Review of nanobody variants against a helical TPR-repeat surface

A phenylalanine lies exposed on the helical face that this binder covers, ringed by histidine, threonine and several lysines, so the site offers grease and positive charge side by side. The target is a TPR repeat-containing protein known from environmental samples, and the binder is a nanobody. No binding has been measured here: every structure and every outcome below is computed.

Target sequence: MDVDAKEESPSATPPPLDDQMWPWPQGESYDDLIVKRKLRQVMESVKGGDLDGAARDLDKLGPHLGDRKEILFHVGVVLKKLGREEALRRMLETARRLHPEDQHVATALTSLGM
Starting nanobody: DVQLQESGGGSVQAGGSLTLSCTASGLDPDFFGMGWYRQAPGKERELIATISDDGTPNYKDSVQGRFIITRDNTGDNTKSTVTLQMNRLKPEDTAVYYCNTYDAFGNPITWGQGTRVTVSS

Modelled complex:
């Protein structure tokens, strides 16, 4: 047995303080039309009752949202529909801290109960 | 909140036409619907027309064929304007008309302040 490896306790270290608001680590941002089409598809899956499919598709889209504060509320509603209340809370708290004067952030906070 | 600016309204004789307008800002308009309710004196507020985020209109039977709801989203992804063209108005159409927004799942987000429409015989 390899004695050195392996007791990494995963540090319970919280993720670094965020420099972006989304629940997903961000990679390359998609074009607007692609983001909107994919988010609409997620919403249609929720409406049709395919919550597992919606969750998978959201998790594939999430790393590619970029700096799109104007969809913060809409992503938040999807998170709530998927029962991801902790992710929703953290996203909104981070958005408020990072973008305290942004109109879209203010709207999301008010409308989703923060 | 979503910011709603309503305009239009006023007084018109029966048979006339009016156009109401409502501009929503604060959310990406590709993901919310908009609608019009009205409340006549002494009556409950009633939904009369909606237009979904994909542009699909729906009408209550009492206004079908006379009212036309249309929607124009600006290209900057920050505003949506809904227009309610009201034709062949009747005294029964006298009410305060309220614009609202609703999320992709049908839940209301916010309401306008209302605009008064009076149709005289």
């Amino acid at each position: 047995m390899d004695v050195d490896a392996k007791e990494e306790s995963p540090s319970a270290t919280p993720p670094p303080l965020d420099d972006q608001m989304w629940p997903w680590p961000q990679g390359e941002s998609y074009d607007d039309l692609i983001v909107k089409r994919k988010l609409r598809q997620v919403m249609e899956s929720v409406k049709g009752g395919d919550l597992d499919g919606a969750a998978r598709d959201l998790d594939k889209l999430g790393p590619h949202l970029g700096d799109r504060k104007e969809i913060l509320f809409h992503v938040g509603v999807v998170l709530k529909k998927l029962g991801r209340e902790e992710a929703l809370r953290r996203m909104l708290e981070t958005a408020r801290r990072l973008h305290p004067e942004d109109q879209h952030v203010a709207t999301a906070l008010t409308s989703l109960g923060m | 909140d979503v910011q709603l600016q309503e305009s239009g309204g006023g007084s018109v004789q029966a048979g006339g036409s009016l156009t109401l307008s409502c501009t929503a800002s604060g959310l990406d308009p590709d993901f919310f619907g908009m609608g019009w309710y009205r409340q006549a004196p002494g009556k409950e507020r009633e939904l009369i027309a909606t237009i979904s985020d994909d542009g699909t209109p729906n009408y209550k039977d009492s206004v079908q064929g006379r009212f036309i709801i249309t929607r124009d989203n600006t290209g900057d992804n920050t505003k949506s304007t809904v227009t309610l063209q009201m034709n062949r108005l009747k005294p029964e159409d006298t009410a305060v008309y309220y614009c609202n927004t609703y999320d992709a799942f049908g839940n209301p987000i916010t309401w306008g302040q209302g605009t008064r429409v009076t149709v005289s015989s």

Numbering runs sequentially along each chain, so it does not follow antibody schemes. The exposed phenylalanine is the target's Phe73. In the starting model, the binder's Leu27, Asp103 and Ile109 contact it. Binder Phe105 sits among the target's Met43, Val46, Lys47, Val77 and Lys81, while binder Phe31 covers a neighbouring patch from Lys36 to Met43, plus Ile71 and His74. Binder Asp28 and Asp30 pair with the target's Lys36, and Asp53 pairs with its Arg40. The starting design is the first reference, and each variant is compared with the reference of the moment.

1. This variant carries two replacements, Asp28 to Tyr in CDR1 and Phe105 to Ser in CDR3. Asp28 forms a salt bridge with the target's Lys36 but lies close to its Glu70, with backbone hydrogen bonds to Glu70 and His74; Phe105 fills the greasy pocket. The pair is predicted to bind far worse, and the reference stands. The model settles on no reliable placement. Serine is probably too small and polar for the pocket, though the two changes cannot be separated here.

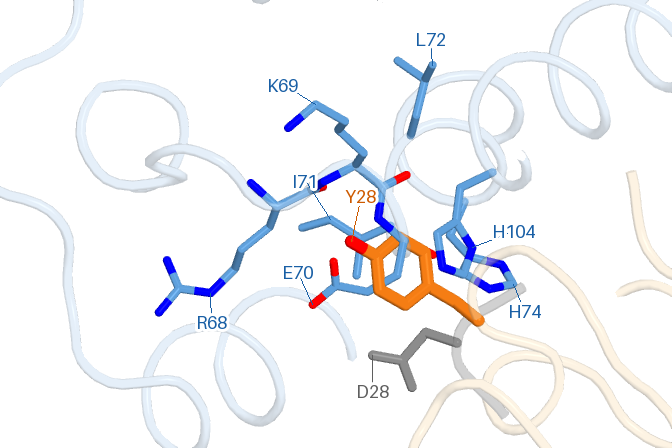
Asp28 to Tyr near target Glu70, Ile71 and His74, laid onto the earlier pose, with the old side chain gray, the new one orange and the target's residues blue. Only one of the repeated predictions is pictured each time, with dashes for its possible hydrogen bonds; the text follows the consensus of the predictions, so the two can differ.

2. Leu27 to Lys changes a CDR1 side chain that rests against the target's Phe73, His74 and Thr107. The variant comes out far behind in the prediction, so the reference is kept. No dependable pose emerges. A likely reason is that a charged lysine is a poor substitute for leucine beside an aromatic ring.

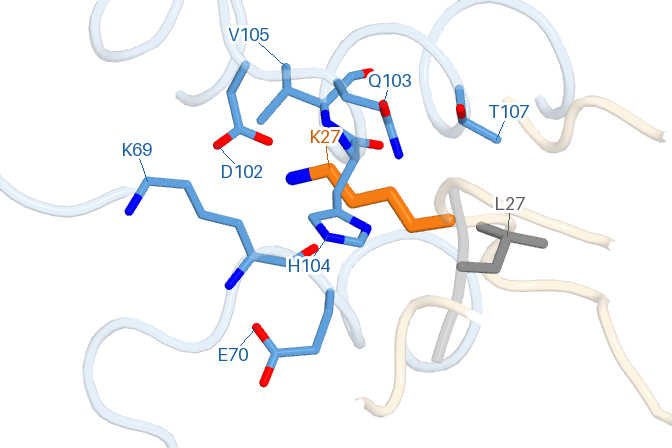
Leu27 to Lys near target His104 and Thr107, laid onto the earlier pose.

3. Asp28 to Ser alters the residue that both pairs with the target's Lys36 and crowds its Glu70. This is a better predicted binder and becomes the reference. Ser28 gives up the salt bridge but keeps the backbone hydrogen bonds to Glu70 and His74, and Gly26 gains one to Thr107. Relief from the like charge of Glu70 may outweigh the lost pairing, since binder Asp30 can still serve Lys36.

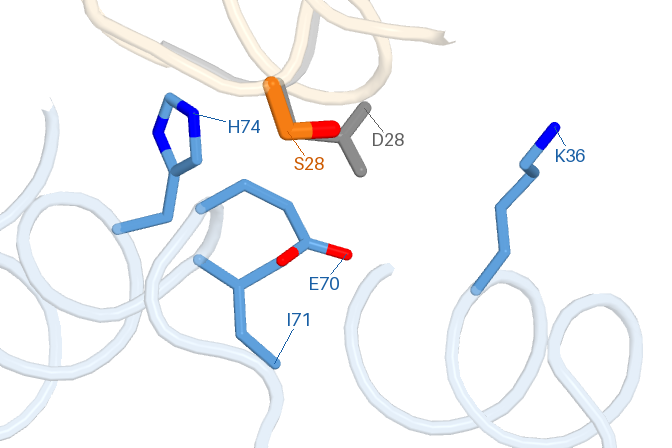
Asp28 to Ser near target Lys36, Glu70, Ile71 and His74.

4. Ser28 to Asp comes together with Asn58 to Lys in CDR2. Ser28 holds Glu70 and His74 through its backbone; Asn58 has no steady contact. The variant is expected to reduce affinity, and the reference remains. Asp28 recovers its salt bridge with Lys36 but loses the backbone bond to Glu70, while Lys58 still finds no steady partner. Renewed repulsion from Glu70 is a plausible cause, though Lys58 could contribute.

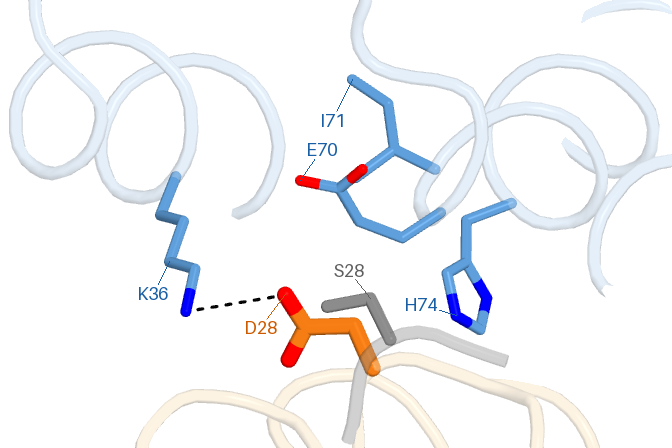
Ser28 to Asp near target Lys36, Glu70, Ile71 and His74.

5. Phe105 to His acts on the pocket residue, which now also reaches the target's Val78. The result is a much poorer predicted binder, and the reference is unchanged. The nanobody shifts to a different pose in which His105 has only a slight contact with the target's Arg84. Histidine is aromatic but more polar, which probably suits this largely greasy pocket less well.

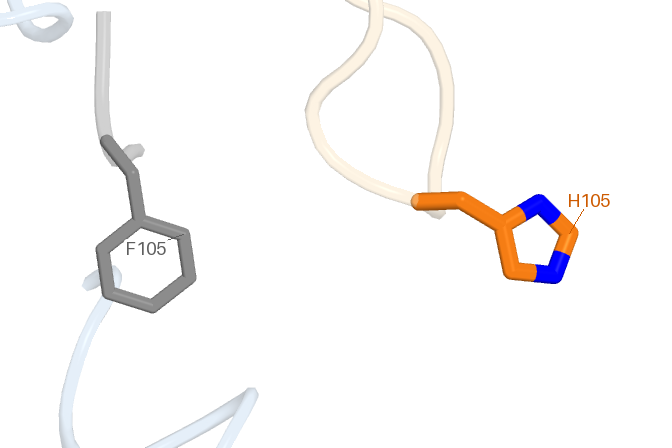
Phe105 to His, with the old binder laid onto the new pose and no target residue close enough to draw.

6. Gly26 to Thr is paired with Ser28 to Lys. Gly26 makes backbone hydrogen bonds to the target's His104 and Thr107, and Ser28 makes its own to Glu70 and His74. Affinity is expected to drop, so neither replacement is carried forward. Thr26 touches Gln103 and keeps only the His104 bond. Lys28 forms a salt bridge with Glu70, but its backbone bonds vanish, as does Leu27's contact with Phe73. Those losses may cost more than the new charge pair returns; which replacement is responsible stays open.

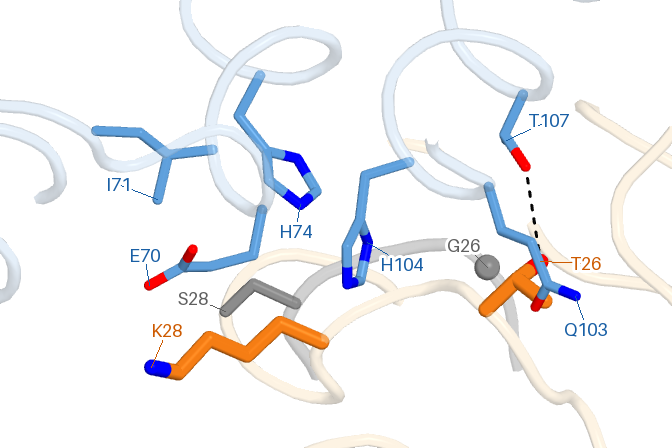
Gly26 to Thr and Ser28 to Lys near target Glu70, His74, Gln103, His104 and Thr107.

7. Asp53 to Tyr in CDR2 is combined with Asp103 to Leu in CDR3. Asp53 pairs with the target's Arg40, and Asp103 leans on Phe73. Prediction puts this variant far behind, and the reference holds. With no trustworthy pose to inspect, the contacts give no clear reason, and the two effects cannot be told apart.

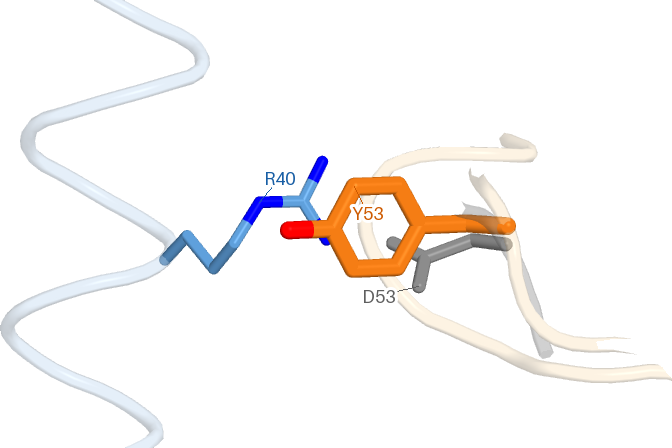
Asp53 to Tyr near target Arg40, laid onto the earlier pose.

8. Phe32 to Tyr adds a hydroxyl to a CDR1 ring resting on the target's His74. The variant comes out ahead in the prediction and is the new reference. Tyr32 keeps the His74 contact, while Gly26 loses its backbone bond to Thr107. The listed contacts do not explain the gain; perhaps the more polar ring simply suits a setting beside histidine.

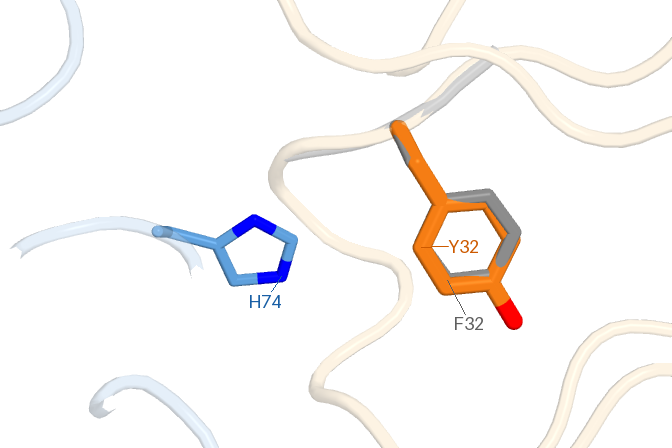
Phe32 to Tyr near target His74.

9. Phe105 to Leu keeps the pocket residue greasy but removes its ring, which touches Met43, Val46, Lys47, Val77, Val78 and Lys81 of the target. Binding is predicted to be far worse, leaving the reference in place. The pose is no longer reliable. Leucine is smaller and lacks the flat aromatic face, so it probably fills the pocket less completely.

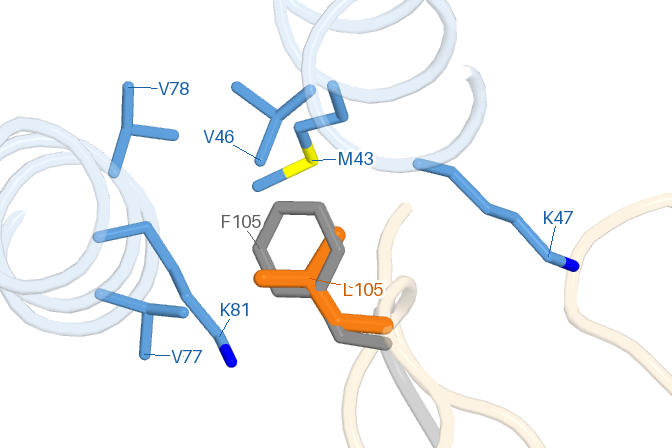
Phe105 to Leu near target Met43, Val46, Lys47, Val77, Val78 and Lys81.

10. Gly26 to Phe joins Asn107 to Asp in CDR3. Gly26 offers a backbone hydrogen bond to the target's His104, and Asn107 has no steady contact. Together they are expected to enhance affinity, and both pass into the reference. Phe26 now lies against Gln103 and Thr107, and Asp107 forms a salt bridge with Lys81. Leu27 loses His74 and Asp103 loses Phe73. Added aromatic surface and opposite charge are both plausible contributors, but their shares are unknown.

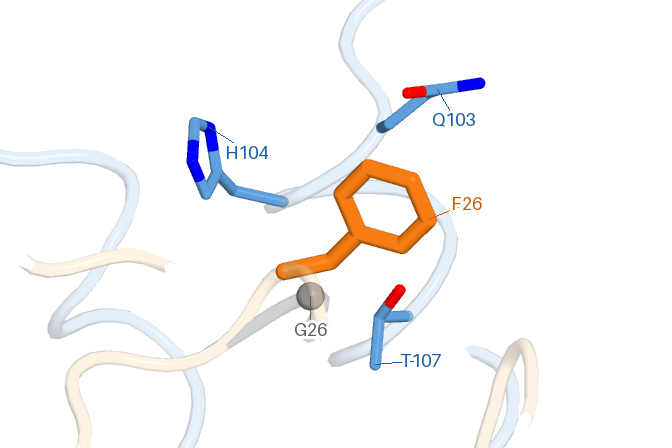
Gly26 to Phe near target Gln103, His104 and Thr107.

11. Asp107 to Pro removes the acid that pairs with the target's Lys81. The variant is a far poorer predicted binder, and the reference is retained. No firm pose results. Proline cannot carry the charge and also stiffens the backbone, so either effect may disturb the loop.

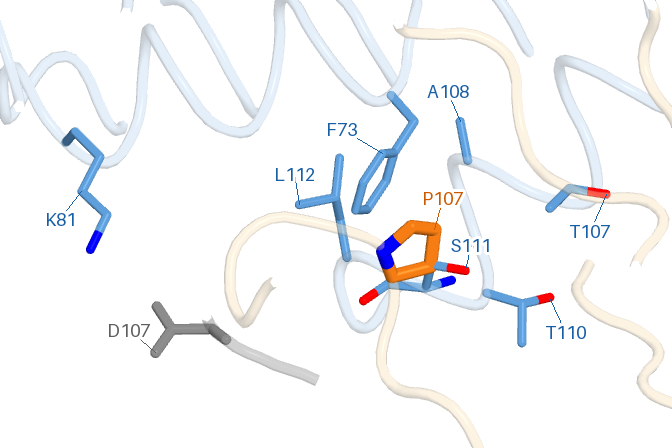
Asp107 to Pro near target Phe73, Lys81 and Thr107, laid onto the earlier pose.

12. Leu27 to Val trims the side chain that touches the target's Phe73 and Thr107. It is predicted to bind worse, so leucine stays in the reference. Val27 reaches Phe73, His74 and Thr107, yet contacts slip elsewhere: Phe26 from Thr107, Phe31 from Ile71 and Phe105 from Val78. The shorter side chain may fill this spot less well.

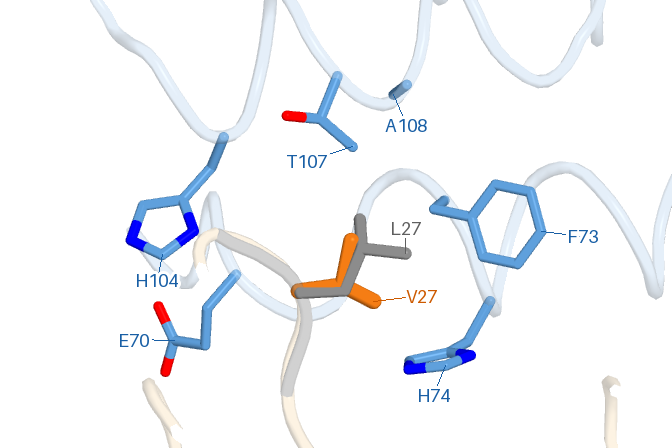
Leu27 to Val near target Phe73, His74 and Thr107.

13. Leu27 to Tyr puts a large, partly polar ring at the same place against Phe73 and Thr107. The prediction places it far behind, and the reference does not change. Tyr27 keeps both contacts and adds a hydrogen bond to the target's Ser111, while Phe105 loses Val78. The extra bond evidently does not compensate; the bulk of the ring is a possible reason.

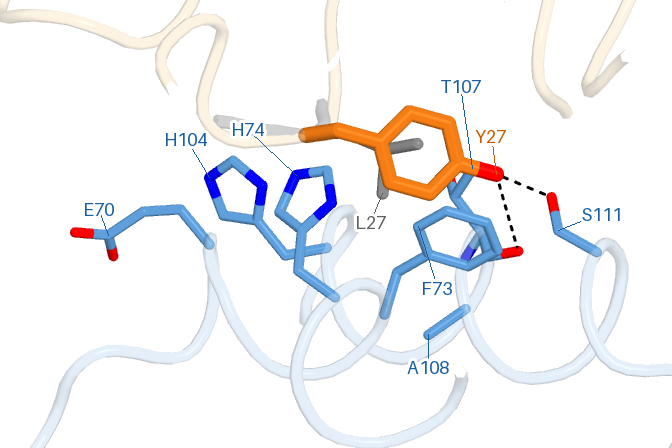
Leu27 to Tyr near target Phe73, Thr107 and Ser111.

14. Ile109 to Arg swaps a greasy CDR3 side chain that meets the target's Phe73 for a long, charged one. Much weaker binding is predicted, and the reference keeps its isoleucine. The pose loses its certainty. Placing a positive charge where a greasy contact was probably carries a cost.

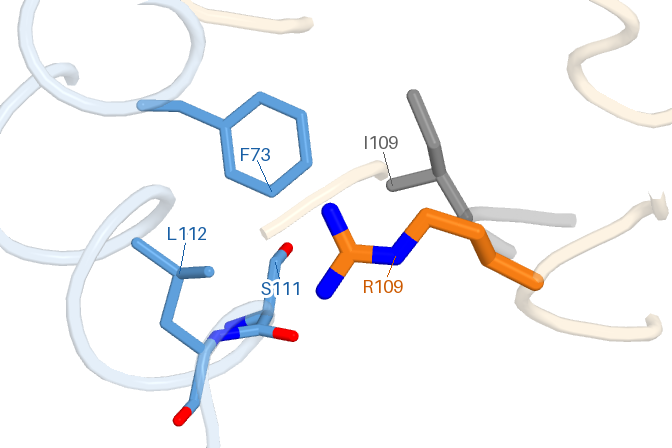
Ile109 to Arg near target Phe73, Ser111 and Leu112, laid onto the earlier pose.

15. Leu27 to Gly is tested with Ser28 to Ile. Leu27 touches Phe73 and Thr107; Ser28 bonds through its backbone to Glu70 and His74. The double variant is predicted to bind far worse, and the reference stays. Gly27 has only a backbone bond to His104. Ile28 gains Ile71 and His74 contacts but loses the backbone bond to Glu70, and Phe26, Phe31 and Tyr32 each lose a contact. Losing leucine's side chain probably matters, though Ile28 may share the blame.

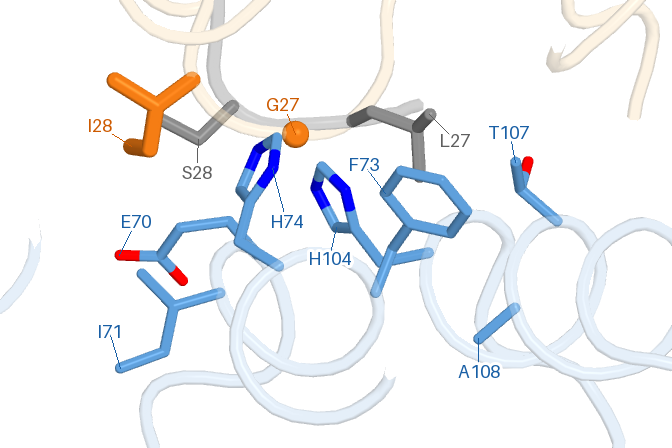
Leu27 to Gly and Ser28 to Ile near target Glu70, Ile71, Phe73, His74 and Thr107.

16. Phe105 to Glu places an acid in the pocket, whose edges include the target's Lys47 and Lys81. The outcome is a far poorer predicted binder, with the reference untouched. No settled pose appears. Nearby lysines seem unable to make up for putting a charge among Met43, Val46, Val77 and Val78.

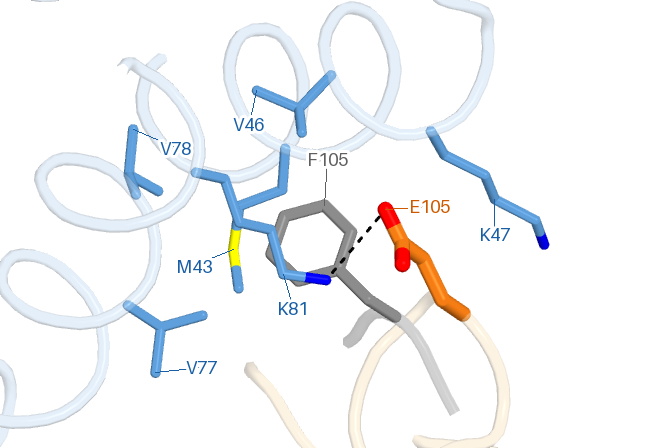
Phe105 to Glu near target Met43, Val46, Lys47, Val77, Val78 and Lys81.

17. Leu27 to Phe enlarges the greasy side chain facing Phe73 and Thr107. The variant falls behind in the prediction, and leucine is kept. Phe27 holds both contacts and adds His74 and Ala108. More contacts do not bring a better result, and the list does not show why; the ring may be too large for a good fit.

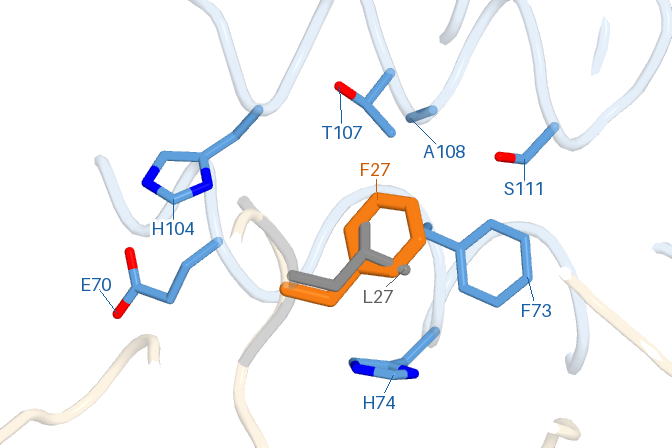
Leu27 to Phe near target Phe73, His74, Thr107 and Ala108.

18. Asp53 to Lys reverses the charge of the CDR2 residue that pairs with the target's Arg40. Predicted affinity is about the same, so the reference is not replaced. Lys53 rests against Arg40 and comes near the like-charged Lys47, and Ala104 loses its backbone bond to Lys47. However, binder Asp54 takes up a salt bridge with Arg40, which may balance the change.

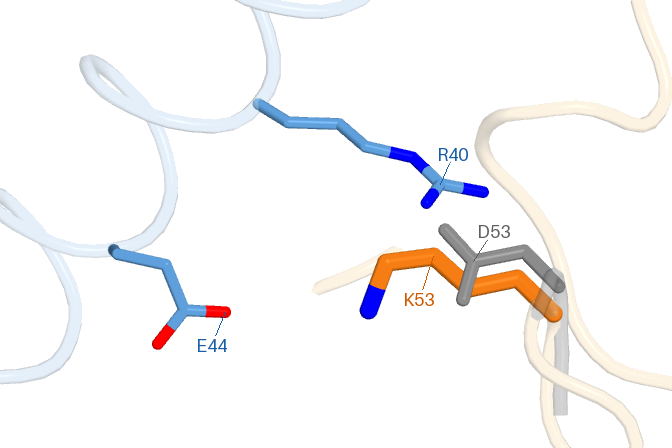
Asp53 to Lys near target Arg40 and Glu44.

The overall best is the reference set by variant 10, which differs from the start by Gly26 to Phe, Asp28 to Ser, Phe32 to Tyr and Asn107 to Asp. It is predicted to bind far better than the starting design.

Final nanobody: DVQLQESGGGSVQAGGSLTLSCTASFLSPDFYGMGWYRQAPGKERELIATISDDGTPNYKDSVQGRFIITRDNTGDNTKSTVTLQMNRLKPEDTAVYYCNTYDAFGDPITWGQGTRVTVSS

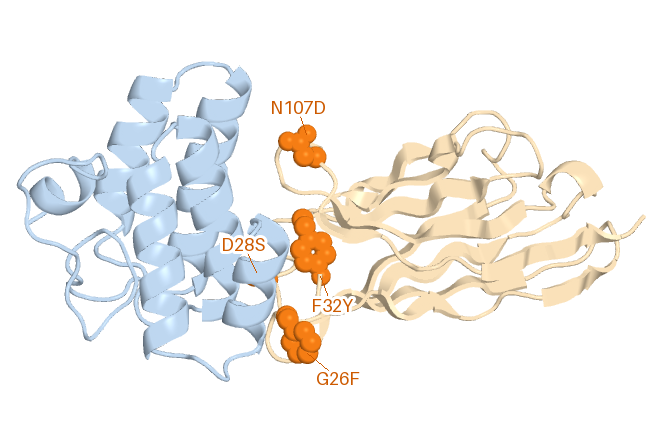
The whole final complex, target pale blue and binder pale orange, with the side chains that differ from the start as orange spheres.

What this target wants from a binder, as far as the predictions go, is a greasy core with well-placed charge around it. Position 105 carries the most consistent demand: the pocket lined by Met43, Val46, Val77 and Val78 favors phenylalanine, and leucine, histidine and glutamate each fare far worse. Position 27, against Phe73 and Thr107, favors leucine; valine and phenylalanine lose ground, tyrosine and lysine lose much more. Position 109 favors a greasy side chain over arginine. At position 28, beside Glu70, small, uncharged serine is preferred to aspartate, and the paired tests of lysine and isoleucine offer no improvement. Tyrosine suits position 32, next to His74. An acid at 107 can meet Lys81, and proline there is best avoided; phenylalanine at 26 looks useful, but it was tested only alongside that acid. Position 53 tolerates lysine when Asp54 can take over Arg40. The predictions advise against polar or charged side chains in the greasy contacts, and against judging a replacement by its number of contacts alone.